The binder in this study covers a mostly helical surface of the target, a DUF7793 domain-containing protein from Flavobacteriaceae, with strand and loop residues filling in around the helices. No laboratory affinity measurements support anything below: the structures and the outcomes alike are computed.

Target sequence: MKIENSFASLWEESGILYFIYNDDVIIDLAAAMQIVTDRLTVQKGKDFPILCDTRGVKDIDISARRYLASEGALFIKAIALLHDNPLSRIFSEIYAQENKLSIPTKICTDIEVALQFLQEYL

Starting binder sequence: MSDQELAAEFAVLIIEVMIFYNKIVSGKYEEKDKEKLVDVIKEFVKDPKIVKKYEKIIDEFLKEN

A model of the two together, with the target as the first chain:
Amino acid sequence: MKIENSFASLWEESGILYFIYNDDVIIDLAAAMQIVTDRLTVQKGKDFPILCDTRGVKDIDISARRYLASEGALFIKAIALLHDNPLSRIFSEIYAQENKLSIPTKICTDIEVALQFLQEYL
Amino acid sequence: MSDQELAAEFAVLIIEVMIFYNKIVSGKYEEKDKEKLVDVIKEFVKDPKIVKKYEKIIDEFLKEN
């Protein structure tokens, strides 16, 4: 099953949950709630390794940010983020050193690298 | 805070860093963009020393760009 809403596409394929933000989206609370609802519908109450492509996001407001960080946390087994900038790498290194992330996490510029990482957590 | 919530916070932080970065490289940066990223950092990071480390990195990045 694949769900395409105004903000993202969500589907499962070969044990990986694909979570792809649309181009040039602005995420308010209603958008965040729709995205999480649709992701949980695709996941059917099961944890998945998640491929998240964030590159289309233009902005997130404060209520959406909090919703994604709380209700958006459900059913994550592992997460790979598609991203492409040097500042994100530095921030991720500090965050990993400060927090012992038990959920496997990786930021990647290459989808094949992201998928190779996620294969370990099927 | 659960392990899943910590991972979700990490993902949101990285998205906010990307938004900040894109504003700078596209020439659309405003001081409010820095203020927003610092607010996110302070919300997710409890240790003031680590907050200061992130702020220093942001300031250094802004000087170079």

The target surface mixes greasy and charged areas. Target residues L81, F91, I94 and I107 offer oily contacts, A69 and A73 are small, and R65, R66, D59 and E98 carry charge. The binder is a 65-residue minibinder with three helices. Its first helix supplies most of the contacts, and the second and third add more around R65 and F91. Each round below changes the running best, which at first is the starting design.

### Round 1: M18L

M18 sits late in the binder's first helix. How does the running best respond when this methionine becomes leucine?

Result: M18L makes no real difference in the prediction, and the running best stays as it was. M18 lies against T54, R55, V57 and H83 of the target, while L18 keeps only R55. Both side chains are oily, which may be why the swap is tolerated despite the smaller contact.

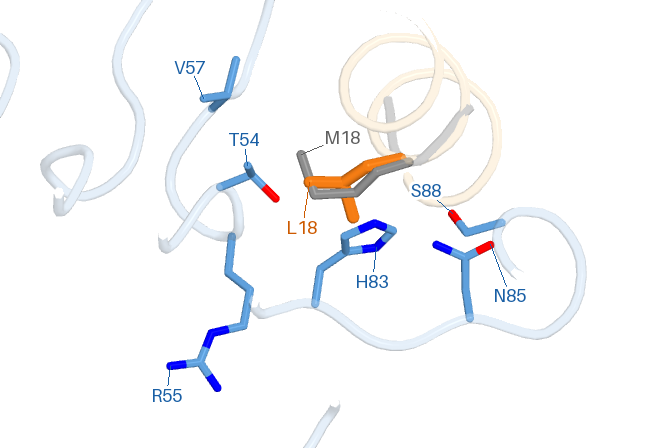
Close-up of M18L, with the old side chain gray, the new one orange and target residues including T54, R55, V57 and H83 blue. Each close-up shows one of several predicted models, with close polar atoms joined by dashes; only those that persist from model to model count as bonds in the text.

### Round 2: L6M + I14S

Both positions are on the first helix. What happens when L6 becomes methionine and I14 becomes serine together?

Result: L6M + I14S scores level with the running best and is not carried forward. I14 touches L81, H83, S88, S92 and I107, and its backbone hydrogen-bonds to H83. S14 keeps only a backbone hydrogen bond, now to S88. L6 gives up a backbone hydrogen bond to Y95, and M6 touches N99. Losing so much oily contact might be expected to cost more, and the contacts don't explain why it doesn't.

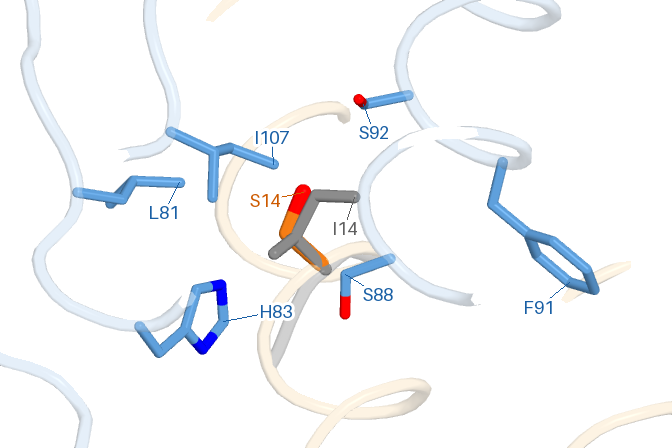
Close-up of I14S beside target residues L81, H83, S88, F91, S92 and I107.

### Round 3: L13R + Y54F

L13 is on the first helix and Y54 on the third. What do an arginine at 13 and a phenylalanine at 54 do to the design?

Result: L13R + Y54F comes out behind in the prediction, so the running best stands. L13 rests on F91 and Y95, whereas R13 lies near the target's R65, a like charge. Y54's side chain hydrogen-bonds to the backbone of F91 and Y95, and F54, with no hydroxyl, cannot. Either loss could contribute, but the round doesn't separate them.

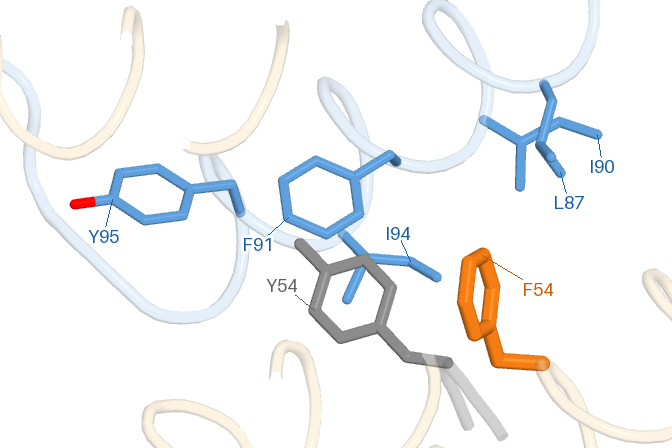
Close-up of Y54F near target residues L87, I90, F91, I94 and Y95.

### Round 4: K53N

K53 is on the third helix. Does it matter if this lysine becomes the shorter asparagine?

Result: K53N is neither favorable nor unfavorable by computation, and K53 stays. The lysine lies along I94 of the target, and N53 has only a faint contact there. That contact probably contributes little, since losing most of it changes nothing noticeable.

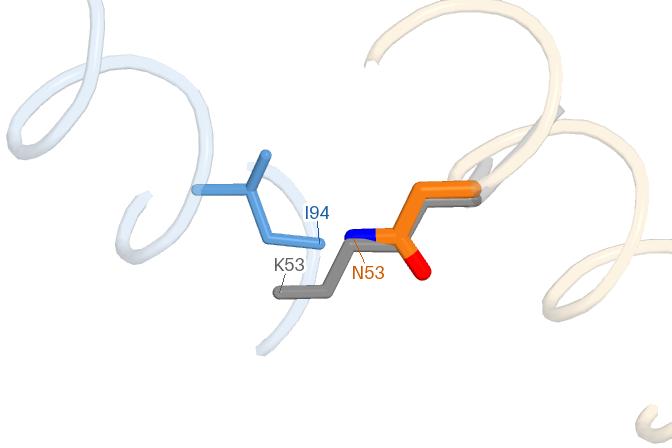
Close-up of K53N next to target residue I94.

### Round 5: Q4Y + I41R

Q4 is near the start of the first helix, and I41 is on the second. How does the design fare with tyrosine at 4 and arginine at 41?

Result: Q4Y + I41R is predicted to weaken binding by a large margin, and neither edit is kept. Q4 touches A73 and I103, and its side chain hydrogen-bonds to the backbone of I76. Y4 touches more of the target, including L74 and F75, and hydrogen-bonds to D47. I41 sits on F91, a contact R41 nearly loses. Putting a charged side chain where an oily one met F91 is a plausible cost, though the larger Y4 may share the blame.

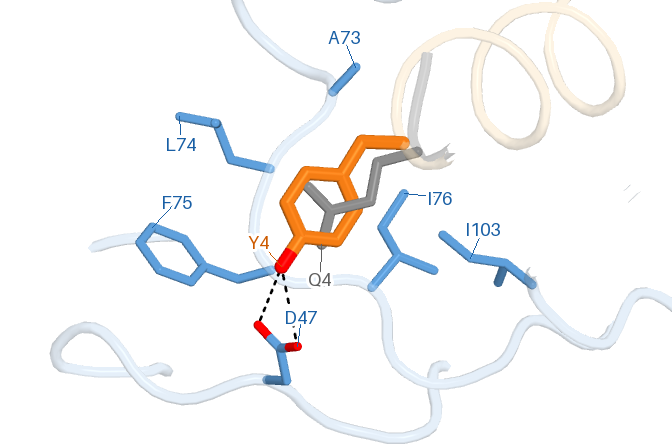
Close-up of Q4Y among target residues D47, A73, L74, F75, I76 and I103.

### Round 6: E9Q

E9 is on the first helix. What changes when its acid becomes the neutral amide of glutamine?

Result: E9Q leaves the modelled interface about as good as before, and E9 remains. The glutamate is only loosely in contact with A69 and Y95, while Q9 forms a hydrogen bond to Y95. The negative charge appears unnecessary here, but the new bond brings no visible gain.

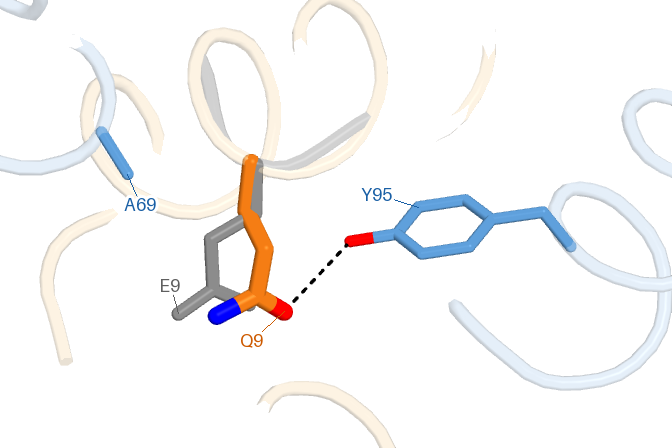
Close-up of E9Q with target residues A69 and Y95.

### Round 7: I19K

I19 lies toward the end of the first helix. Is a lysine acceptable in its place?

Result: I19K is far inferior by the score and is dropped. I19 lies against K58 and D59 of the target. K19 keeps D59 and adds a salt bridge to it, but loses K58. The likely lesson is that this salt bridge doesn't repay the loss of an oily side chain.

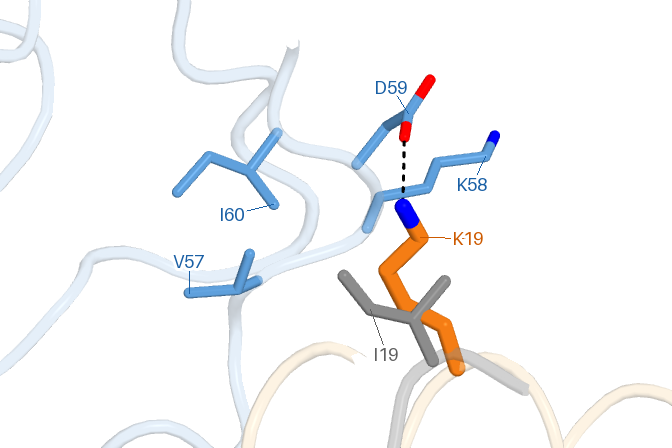
Close-up of I19K near target residues V57, K58, D59 and I60.

### Round 8: I50Q

I50 is at the start of the third helix. What does a polar glutamine do there?

Result: I50Q is on a par with the running best in the prediction, which therefore keeps I50. Both side chains touch E98 of the target. Next to an acidic residue, a polar side chain is probably as comfortable as an oily one.

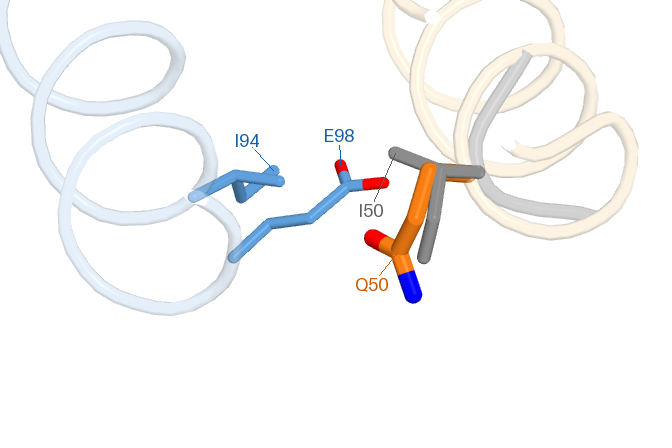
Close-up of I50Q near target residues I94 and E98.

### Round 9: E5R

E5 is near the start of the first helix. What follows from reversing its charge with arginine?

Result: E5R causes no clear shift in predicted binding, and E5 is retained. The glutamate rests on A73, and the arginine touches S70 instead. Neither target residue is charged, which may be why the sign of the charge matters little.

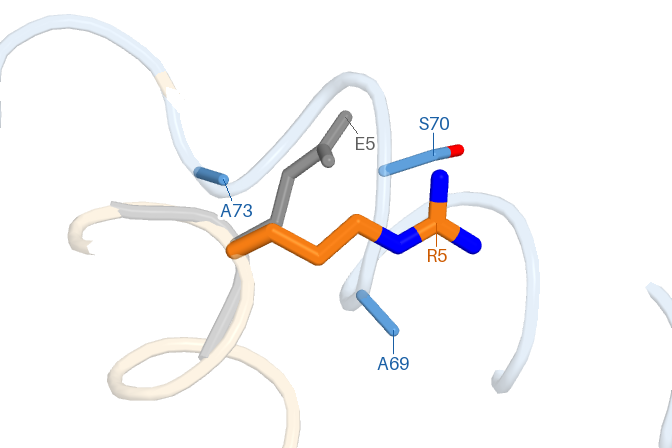
Close-up of E5R beside target residues A69, S70 and A73.

### Round 10: A8F + E43Y

A8 is on the first helix and E43 on the second. How does the design take a phenylalanine at 8 and a tyrosine at 43?

Result: With A8F + E43Y the modelled interface deteriorates badly, and both edits are discarded. A8 nestles against A69 and A73, while F8 spreads over L68, G72, A73, I76 and I79. E43 forms salt bridges with R65 and R66, and Y43 only touches R66. The added bulk and the lost charge pairing are both plausible causes, and nothing here tells them apart.

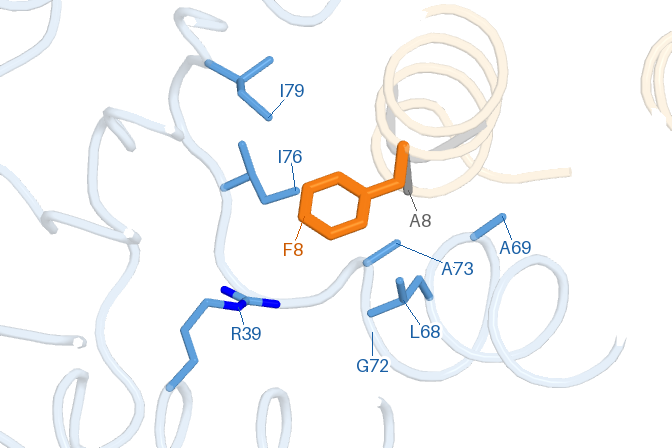
Close-up of A8F among target residues L68, A69, G72, A73, I76 and I79.

### Round 11: D3H + L6F

These positions are neighbors on the first helix. What happens when D3 becomes histidine and L6 becomes phenylalanine?

Result: D3H + L6F is computed to be unfavorable, and the running best is unchanged. D3 hydrogen-bonds to S102 and touches S102 and I103, but H3 keeps only I103. L6 loses its backbone hydrogen bond to Y95, and F6 rests on N99. The lost hydrogen bonds may matter, though which edit does the harm is unresolved.

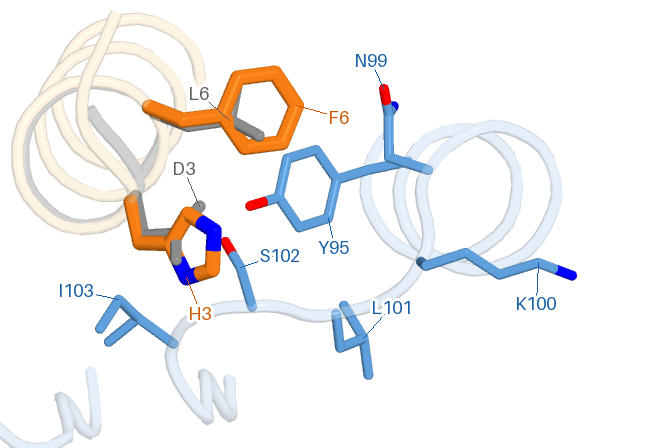
Close-up of D3H and L6F near target residues Y95, N99, L101, S102 and I103.

### Round 12: V40D

V40 is on the second helix. Can an aspartate stand in for this valine?

Result: V40D gives essentially the same predicted binding, so V40 stays. Both residues lie against R65 of the target, and D40 adds a backbone hydrogen bond to it. An acidic group is reasonable company for an arginine, which may offset the loss of oily surface.

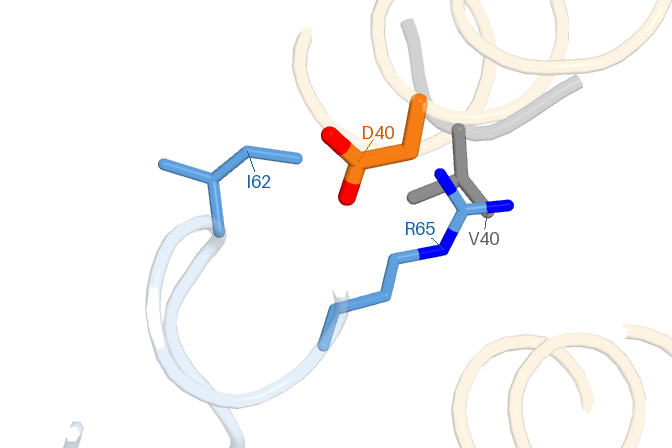
Close-up of V40D with target residues I62 and R65.

### Round 13: M18Q + I19L

Two adjacent first-helix positions change here. What do glutamine at 18 and leucine at 19 do together?

Result: M18Q + I19L holds even with the running best by the score and goes no further. M18's contacts with T54, R55, V57 and H83 give way to hydrogen bonds from Q18 to D84, N85 and the backbone of D84. L19 keeps K58 and D59 and adds V57. Position 19 stays oily, which may help the pair hold its ground.

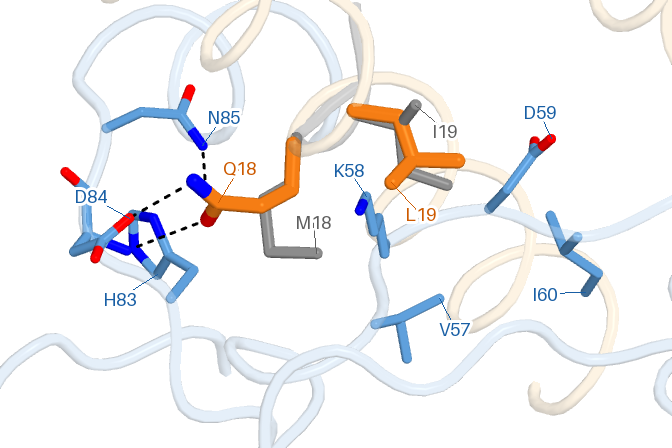
Close-up of M18Q and I19L near target residues V57, K58, D59, H83, D84 and N85.

### Round 14: N22D

N22 is at the end of the first helix. What does exchanging its amide for an acid do?

Result: N22D comes out ahead in the prediction and is carried forward, so the running best now has D22. Neither N22 nor D22 steadily touches the target. Elsewhere, I14 gains F91 but loses S88, and M18 loses V57. These contacts don't explain the gain.

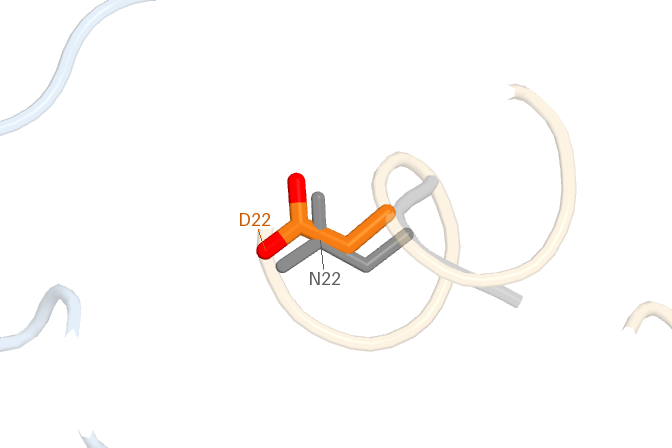
Close-up of N22D, where no target residue is close enough to be drawn.

### Round 15: E9Y + V17I

Both positions are on the first helix of the D22 design. How does it respond to tyrosine at 9 and isoleucine at 17?

Result: E9Y + V17I is predicted to weaken binding severely, and the D22 design remains the running best. In that design E9 hydrogen-bonds to Y95, while Y9 touches A69 instead. I17 meets the same residues as V17: L87, S88 and F91. L13 also loses F91 and Y95. Bulk at 9 may disturb the neighboring contacts, but the edits are not separated.

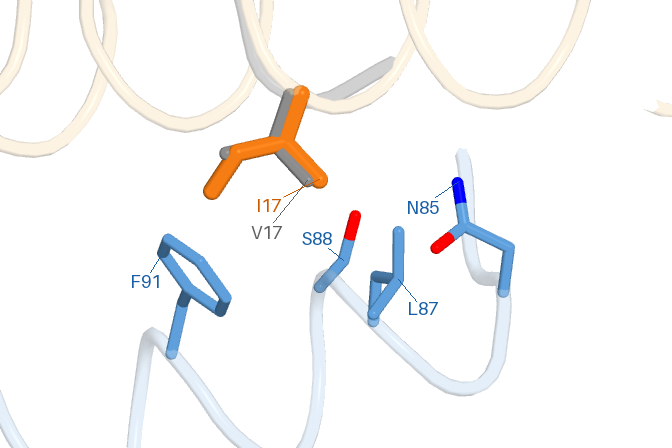
Close-up of V17I against target residues N85, L87, S88 and F91.

### Round 16: Q4K + A8L

Positions 4 and 8 are both on the first helix. What do a lysine and a leucine do there?

Result: Q4K + A8L is far behind in the prediction, and neither edit is kept. Q4 touches A73 and I103 and hydrogen-bonds to the backbone of I76, while K4 keeps only I103. L8 still touches A69 and A73 and adds G72. Nearby, D3 loses its hydrogen bond to S102. A larger side chain may fit poorly beside the small A69 and A73, but K4 could be equally at fault.

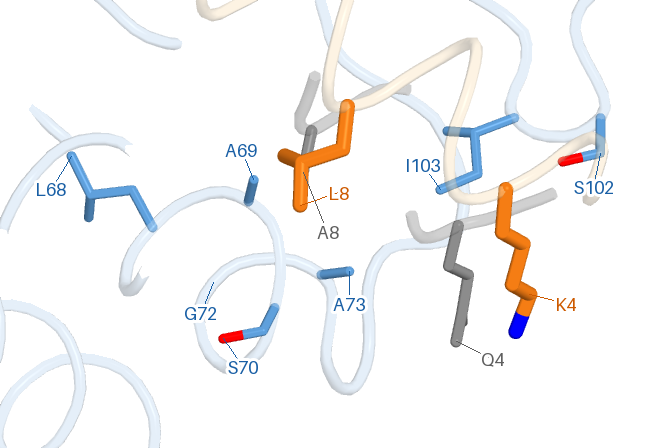
Close-up of Q4K and A8L near target residues A69, S70, G72, A73 and I103.

### Round 17: D3N

D3 is at the start of the first helix. Does the design need its charge, or will asparagine do?

Result: D3N leaves the prediction practically unmoved, and D3 stays. N3 keeps the hydrogen bond to S102 and the contact with I103, losing only some contact with S102. Polarity seems to be enough here, without the charge.

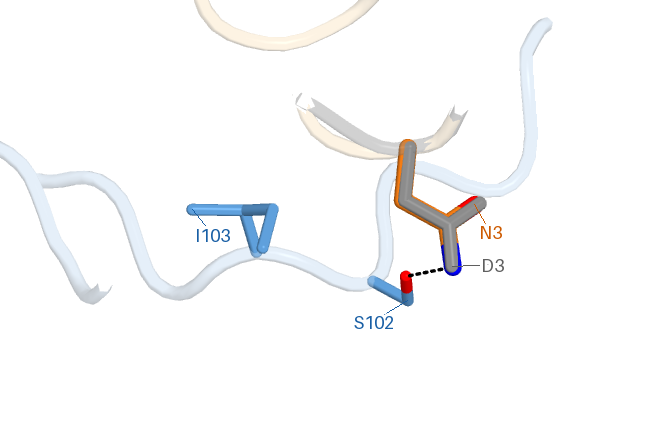
Close-up of D3N with target residues S102 and I103.

### Round 18: A7P

A7 is inside the first helix. What does a proline do at this point?

Result: A7P is computed to be strongly unfavorable and is rejected. A7 rests on I103, and P7 makes only slight contacts around A69, A73, S102 and I103. D3 loses its hydrogen bond to S102, and Q4 loses A73. Proline generally disrupts helices, so a disturbed first helix is the likely cause.

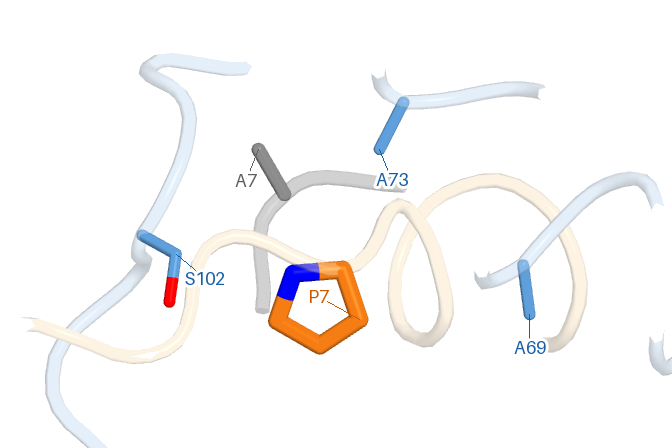
Close-up of A7P near target residues A69, A73 and S102, with the old binder laid onto the new pose.

### Round 19: V12Q + I57A

V12 is on the first helix and I57 on the third. How does the D22 design fare with glutamine at 12 and alanine at 57?

Result: V12Q + I57A is predicted to strengthen binding, and both edits join the running best. V12 touches R65, L68 and A69. Q12 keeps R65 and L68 and hydrogen-bonds to R65 through both side chain and backbone. I57 rests on I90, while A57 has only faint contacts. A polar partner for R65 may account for the gain, but the two edits were never tried apart.

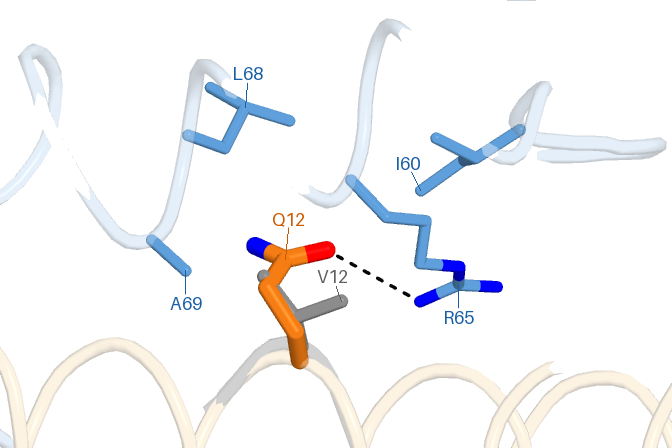
Close-up of V12Q beside target residues I60, R65, L68 and A69.

### The design that results

The overall best is the starting design with N22D, V12Q and I57A, and it is superior to the start by the score.

Final binder sequence: MSDQELAAEFAQLIIEVMIFYDKIVSGKYEEKDKEKLVDVIKEFVKDPKIVKKYEKAIDEFLKEN

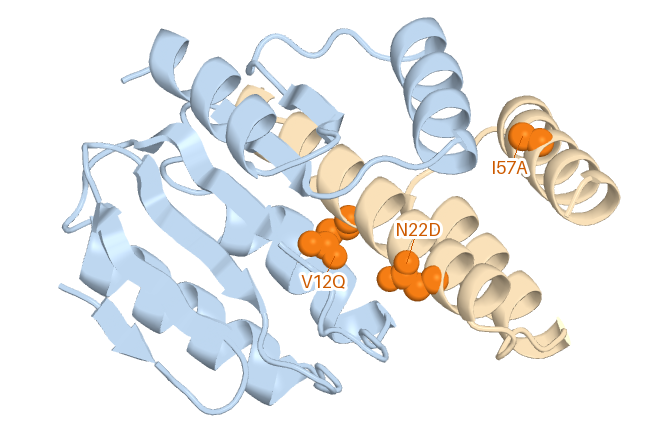
The whole final complex, with the target pale blue, the binder pale orange and the side chains that differ from the start as orange spheres.

### What this target wants from a binder

The predictions favor a first helix that carries most of the interface. Position 19 should be oily: lysine there fares very badly alone, while leucine is tolerated alongside M18Q. Position 7 should not be proline. Position 3 can be aspartate or asparagine, both of which reach S102.

Other lessons are less certain because edits came together. Small alanine looks best at position 8, facing A69 and A73, since both larger replacements sit in pairs that fare far worse. Glutamine looks worth keeping at 4 for the same reason. Oily residues at 13 and 41, both near F91, also look preferable to arginine, and Y54 is worth keeping for its hydrogen bonding.

Around R65, the predictions favor polar or acidic partners. Q12 is in the best design, E43 forms a salt bridge in the starting model, and position 40 accepts valine or aspartate.

Positions 5, 18, 50 and 53 are forgiving in the changes tried, and 9 accepts glutamine. Finally, N22D shows that a predicted gain can come from a residue that doesn't touch the target at all.